Q: The target is a winged helix-turn-helix transcriptional regulator from an unclassified Campylobacter. Its sequence, possibly a single domain, is: MQINMNNVTCPLQIAANMINGKWKSIIIFQLSLGNSSLSKLQKDIIGISQKMLLEHLNQLRENGLVDKITYDGYPLKVEYFLTNRGKQMLKAIIIFQEIGIEVLKEKKLFNALNEKSLSYIRKSK

The starting design is a 92-residue minibinder: MDAAEIFARLFGDDADPAEIERAYREVARAYEERGEPPEDEDDKFDLILDVILVVKGEDEGWDLMQDLFDAIGPDEASELARRALEVLEASQ

Modelled complex:
Amino acid sequence: MQINMNNVTCPLQIAANMINGKWKSIIIFQLSLGNSSLSKLQKDIIGISQKMLLEHLNQLRENGLVDKITYDGYPLKVEYFLTNRGKQMLKAIIIFQEIGIEVLKEKKLFNALNEKSLSYIRKSK
Amino acid sequence: MDAAEIFARLFGDDADPAEIERAYREVARAYEERGEPPEDEDDKFDLILDVILVVKGEDEGWDLMQDLFDAIGPDEASELARRALEVLEASQ
Repeated sequence: MQINMNNVTCPLQIAANMINGKWKSIIIFQLSLGNSSLSKLQKDIIGISQKMLLEHLNQLRENGLVDKITYDGYPLKVEYFLTNRGKQMLKAIIIFQEIGIEVLKEKKLFNALNEKSLSYIRKSK
Repeated sequence: MDAAEIFARLFGDDADPAEIERAYREVARAYEERGEPPEDEDDKFDLILDVILVVKGEDEGWDLMQDLFDAIGPDEASELARRALEVLEASQ
């Protein structure tokens, strides 16, 4: 794809689009817990359909946030992992999560977090 | 594209049509028993991926579909899955 520089004007928008939608930040966070196969990711991310996982993971790979490594042999083994750019993006995602938690506490909605949201809460380091 | 080519793209060149049909019946029955018959295009895609996983195993089946997405994109891969489901439904 050729990008006309007159039509691409905002680095913030470029970065924000890399994690847009419901699932991309969750996939990045899940991979921060360790490298994973597709079948394990699908089982660990409650509510994601198989098609949704494939589409979003492909987009994360196209944007250089996630990559895969294939171990030759029988049975074939493939692991997905965060690239250095993916780890950089994770730092931003954690900051977004911290802001979201503060807002929920101010509105007295923290007890309304569902089990999936609670599993992704991490203490800031 | 005929049924043999569709199945070769989705299940690999060495896929046995009889094994695919048995796997389809097993997966379709499981969906029906859970009260989750495929309703929309995403459900139909997921059903076909489950058939691939039964035939090839989870890791290889997922990788085949990911490689297909890489090669032709998600829209065309979903169209192949839809056409495969039509062939399998018609063979019942």

What site does it cover?

A: Binder helices 3 and 4 meet a largely helical surface around target Gln50, Lys51 and Leu54, with strands alongside. Every structure and change in binding here is computed, not measured.

Q: Round 1 is D59L. Binder Asp59, in helix 4, only grazes target Ser37 and Leu76. Would you expect a looser hold?

A: Yes, the predicted hold is far looser, with no reliable placement on the target. Leucine may suit this polar edge poorly, though such light contacts hardly explain the loss.

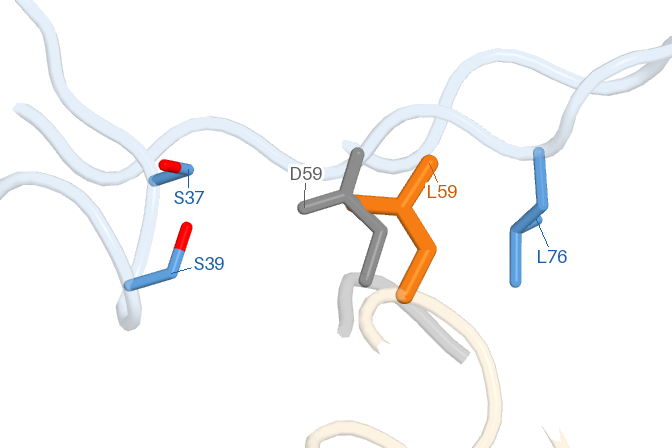
D59L, with the old side chain gray, the new one orange, and target Ser37, Ser39 and Leu76 blue. Only one of the repeated predictions is pictured each time, with dashes for its possible hydrogen bonds; the text goes by what most predictions agree on, which may be fewer bonds.

Q: Binder Ala77, in helix 5, has no consistent target contact. Does A77P improve binding, or is it a liability?

A: It's a predicted liability, and the docking becomes uncertain. Proline probably disturbs the helix.

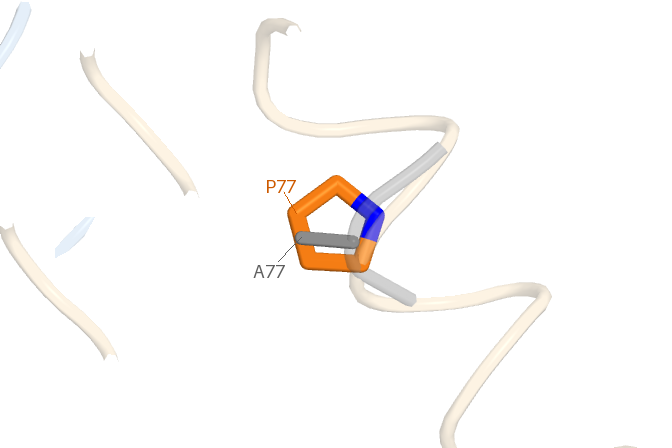
A77P, with no target residue near enough to draw.

Q: Binder Gln66 rests against target Leu54. Does Q66Y disrupt association?

A: Yes, modelled association is severely disrupted. No clear arrangement emerges, perhaps because the ring is too bulky here.

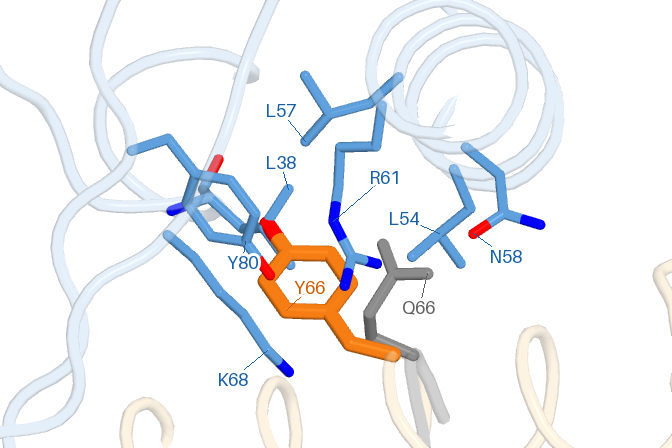
Q66Y laid onto the earlier pose, near target Leu54, Asn58 and Tyr80.

Q: Binder Phe45, in helix 3, lies against target Lys51 and Leu54. Would F45A loosen the hold?

A: Yes, the predicted hold loosens greatly, leaving no dependable complex. Alanine likely leaves the leucine and the lysine's hydrocarbon stem uncovered.

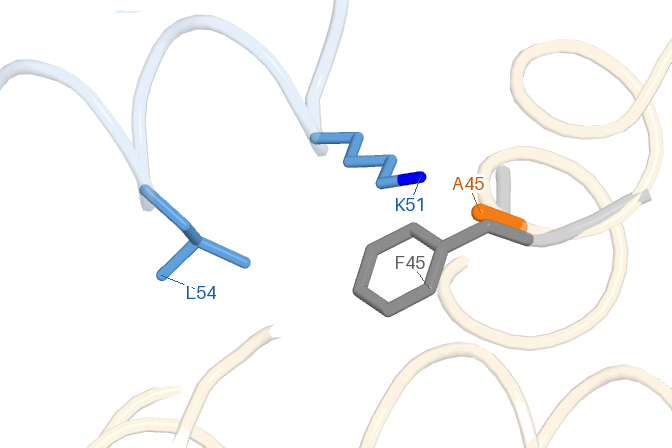
F45A overlaid on the earlier pose, with target Lys51 and Leu54.

Q: Binder Asp46 touches target Gln50 and hydrogen-bonds to the backbone of target Lys51. Does D46E help or hurt?

A: It hurts predicted binding badly, and the placement is unresolved. The charge is unchanged, so the backbone bond probably needs aspartate's shorter reach.

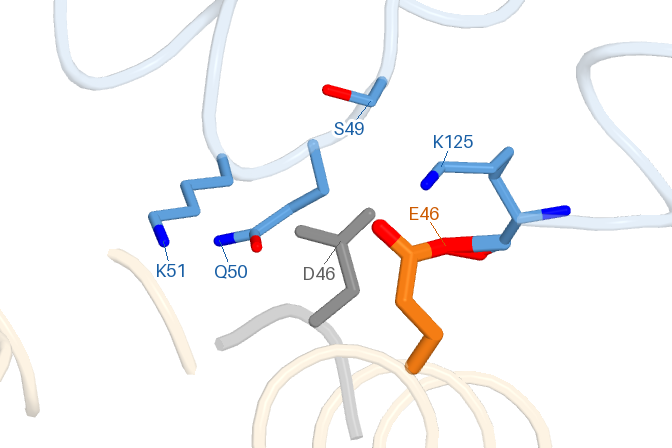
D46E beside target Ser49, Gln50 and Lys51.

Q: Round 6, F45L/D59L, changes the ring over target Lys51 and Leu54 and the aspartate near target Leu76. Is association disrupted?

A: Yes, severely in the prediction, with no trustworthy pose. D59L is damaging alone, so this says little about F45L.

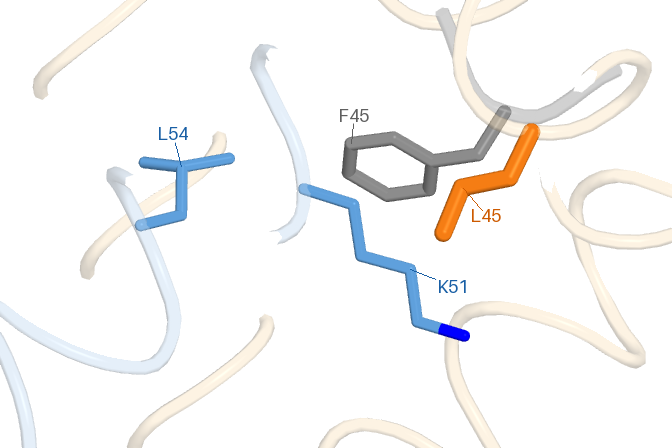
F45L with target Lys51 and Leu54.

Q: F45Y/F69W alters that same ring and binder Phe69, which leans on target Leu54 and Glu55. Would you expect the hold to loosen?

A: Yes, the computed hold is much weaker and the docking unclear. Larger rings may crowd target Leu54, but their effects can't be separated.

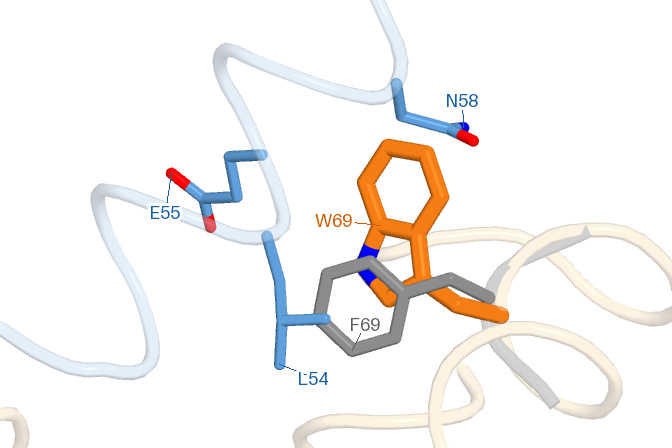
F69W laid onto the earlier pose, with target Leu54, Glu55 and Asn58.

Q: D67P/F69Q replaces binder Phe69 and also Asp67, which forms a salt bridge with target Lys68. Improvement or liability?

A: A large predicted liability, without a credible complex. Proline may bend helix 4 and glutamine sacrifices nonpolar surface; either could be responsible.

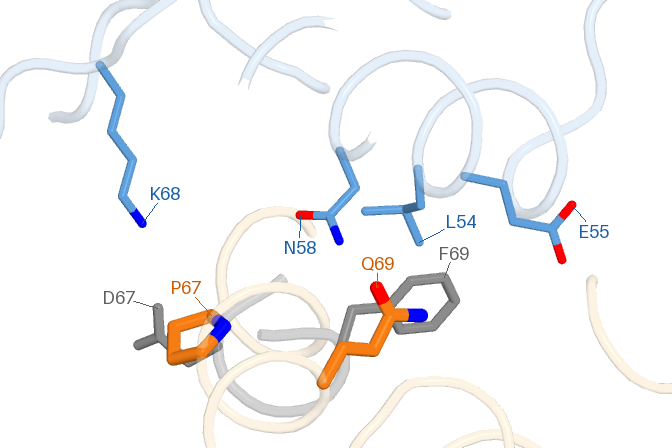
D67P/F69Q overlaid on the earlier pose, near target Leu54, Glu55 and Lys68.

Q: Binder Leu64 and Ala71, in helix 4, make no lasting target contact. Does L64I/A71E disrupt association?

A: No, predicted association is promoted, and this replaces the starting design as the current lead. Neither new residue steadily touches the target, so contacts don't explain the gain.

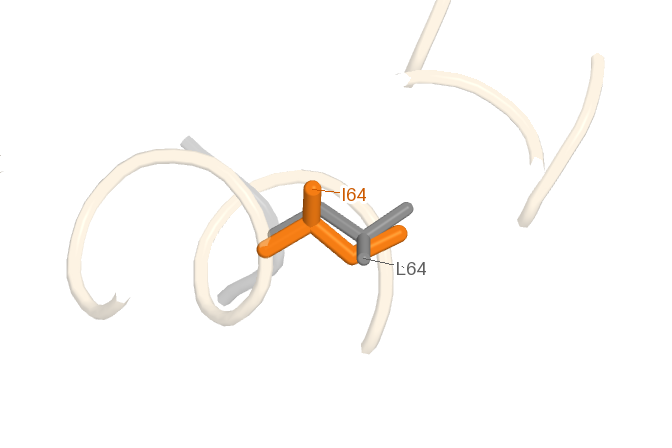
L64I, with no target residue within drawing distance.

Q: Binder Asp42 forms a salt bridge with target Lys51, while binder Asp46 bonds to the backbone of target Gln50 and Lys51. Would D42N/D46N loosen the hold?

A: Yes, the modelled hold loosens sharply, and no definite pose remains. The amides preserve size, suggesting that charge matters at one or both positions.

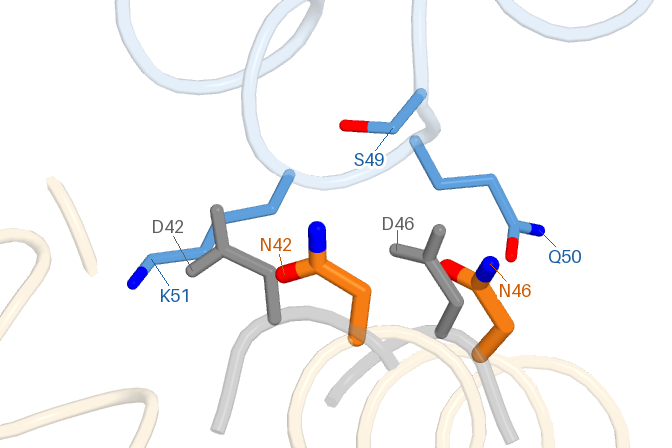
D42N/D46N with target Ser49, Gln50 and Lys51.

Q: Binder Asp46 and Asp50 both hydrogen-bond to target Gln50. Does D46N/D50Y improve binding, or is it a liability?

A: It's a serious predicted liability, with uncertain placement. The polar network around that glutamine probably suffers, though neither substitution is isolated.

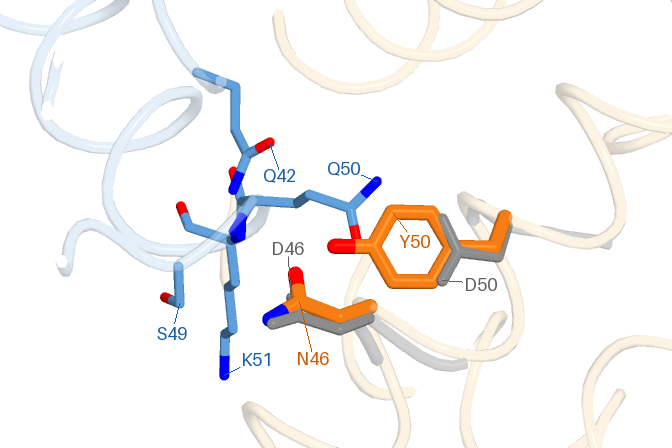
D46N/D50Y laid onto the earlier pose, near target Gln42, Gln50 and Lys51.

Q: Binder Leu49 sits against target Gln50. Does L49K disrupt association?

A: Yes, computed association falls steeply, and the complex is ill-defined. Partly burying a charge here is likely costly.

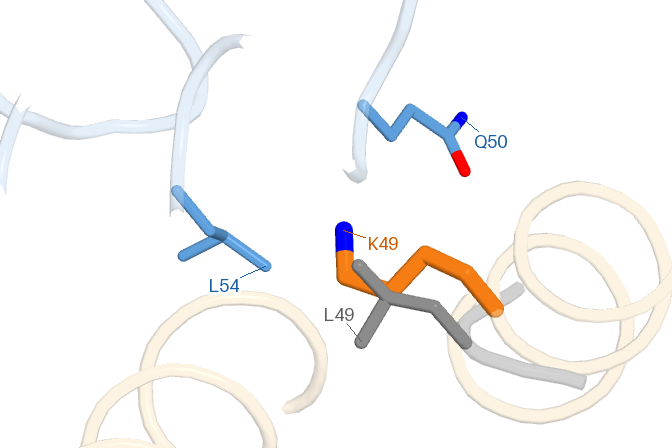
L49K with target Gln50 and Leu54.

Q: Round 13 tries F45L alone, at the ring covering target Lys51 and Leu54. Would the hold loosen?

A: Yes, the predicted hold is far weaker, with no reliable docking. Since alanine also fares badly, the ring's breadth and shape seem to matter.

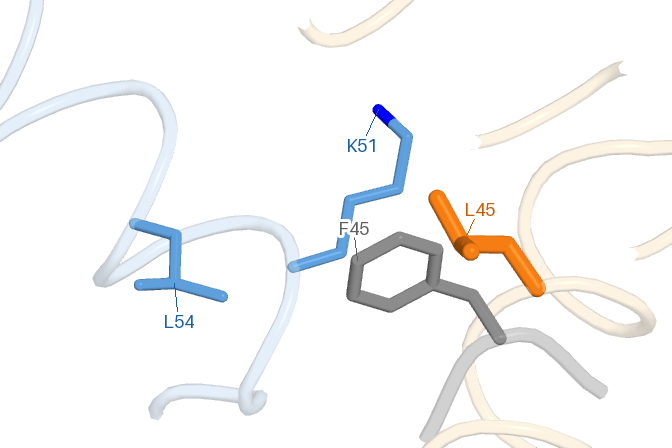
F45L beside target Lys51 and Leu54.

Q: Binder Asp42 pairs with target Lys51, which binder Ser78 just brushes. Is D42W/S78A a help or a liability?

A: A major liability in the prediction, leaving the pose in doubt. Losing the salt bridge is a plausible cause, although S78A may contribute.

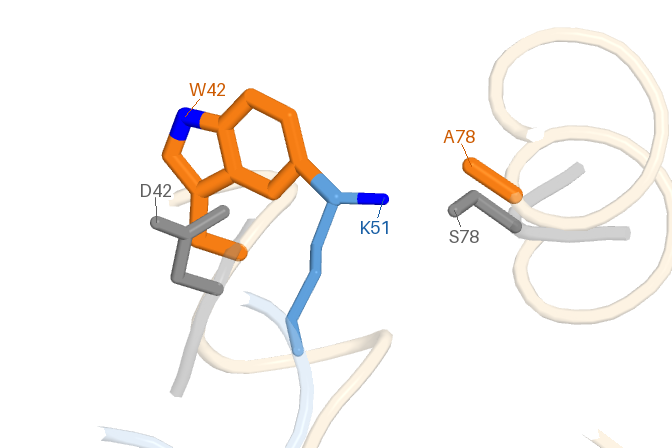
D42W/S78A with target Lys51.

Q: Binder Asp63 forms a salt bridge with target Lys68 and contacts target Leu76 and Val78. Does D63N disrupt association?

A: No, modelled association is promoted, and D63N joins the current lead. Asn63 only skims those nonpolar residues, and binder Trp62 loses contact with target Leu53. However, binder Asp70 now pairs with target Lys68, and binder Gln66 bonds to target Asn58. A neutral residue may be easier to seat beside the nonpolar patch.

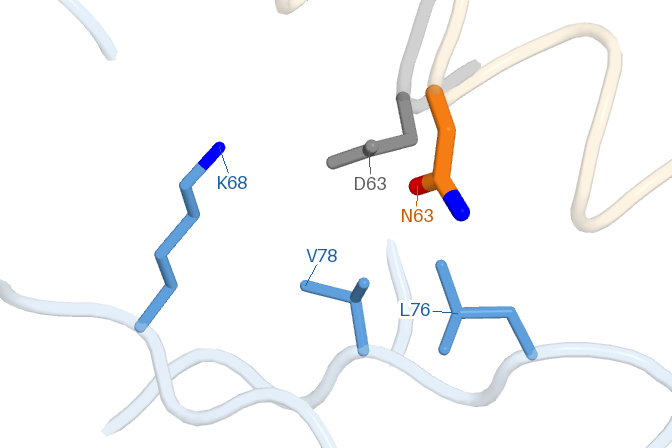
D63N with target Lys68, Leu76 and Val78.

Q: Binder Trp62 nestles among target Leu38, Ser39, Gln42, Gln50 and Leu54. Would you expect W62V to loosen the hold?

A: Yes, the predicted hold loosens greatly. Of those partners valine keeps only Leu38, and the salt bridges to target Lys43 and Lys68 disappear. Binder Glu58 and Asp59 find new contacts, but valine seems too small to fill the site.

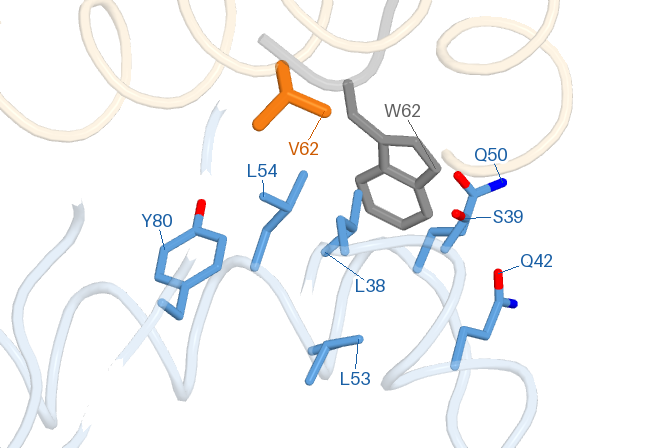
W62V among target Leu38, Ser39, Gln42, Gln50 and Leu54.

Q: Does W62Y, replacing the same nestled tryptophan, improve binding or harm it?

A: Neither; it's predicted to be about neutral, so the current lead keeps tryptophan. Tyrosine contacts target Leu38 and Ser39 and hydrogen-bonds to target Gln50, while surrounding contacts shift. Another large aromatic ring apparently serves.

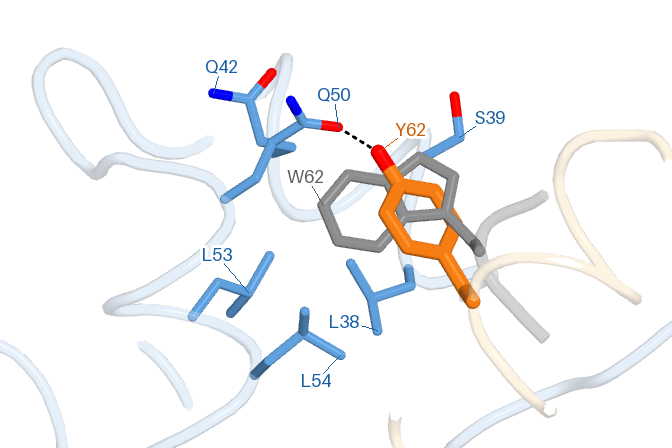
W62Y near target Leu38, Ser39 and Gln50.

Q: Binder Leu53, in helix 3, scarcely reaches target Gln50. Does L53K disrupt association?

A: No, predicted association is promoted, and the current lead takes L53K. Lysine hydrogen-bonds to target Gln50, and binder Trp62 gains a bond to target Ser39, though links to target Lys43 and Asn58 are lost. A long side chain with a donor at its tip probably suits the glutamine better.

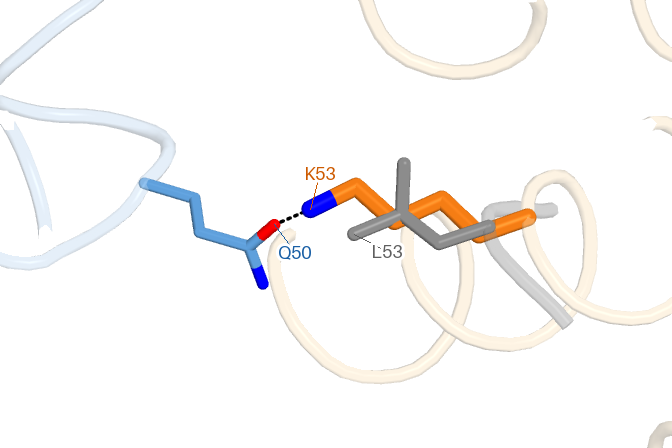
L53K with target Gln50.

Q: Binder Phe45 covers target Lys51 and Leu54, and binder Asn63 skims target Leu76 and Val78. Would F45Y/N63A loosen the hold?

A: Yes, the computed hold is far looser. Tyrosine keeps the ring's partners and alanine meets target Leu76, but binder Asp42 and Met65 lose their packing against target Lys51 and Leu54, respectively. The added hydroxyl may be unwelcome, as both F45Y variants fare badly, but neither isolates it.

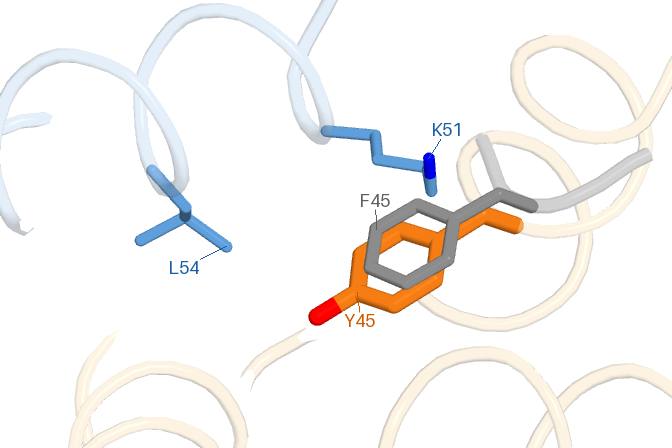
F45Y with target Lys51 and Leu54.

Q: Which design is best overall?

A: L53K/D63N/L64I/A71E, predicted to bind far better than the start: MDAAEIFARLFGDDADPAEIERAYREVARAYEERGEPPEDEDDKFDLILDVIKVVKGEDEGWNIMQDLFDEIGPDEASELARRALEVLEASQ

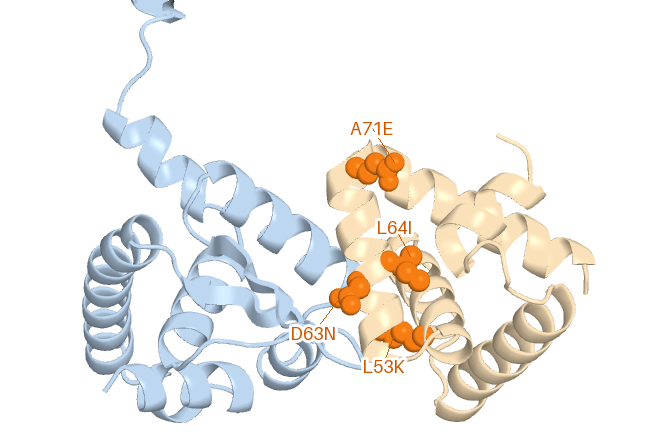
The final complex, with the target pale blue, the binder pale orange and the changed side chains as orange spheres.

Q: What does this target want from a binder?

A: On binder helix 3, the predictions favor surrounding target Gln50 and Lys51 with a short acid at 46, phenylalanine at 45, nonpolar leucine at 49 and hydrogen-bonding lysine at 53. They also favor keeping binder Asp42 and Asp50, though only paired substitutions support this.

On helix 4, they favor tryptophan or tyrosine at 62 and asparagine over aspartate at 63. In the final model, binder Met65 and Phe69 cover target Leu54, and binder Gln66 bonds to target Tyr80. Binder Asp59 pairs with target Lys77, and binder Asp70 with target Arg61 and Lys68.

In the binder, the predictions argue against losing the rings at 45 and 62, lengthening Asp46, placing lysine at 49, leucine at 59 or tyrosine at 66, and putting proline into the helices.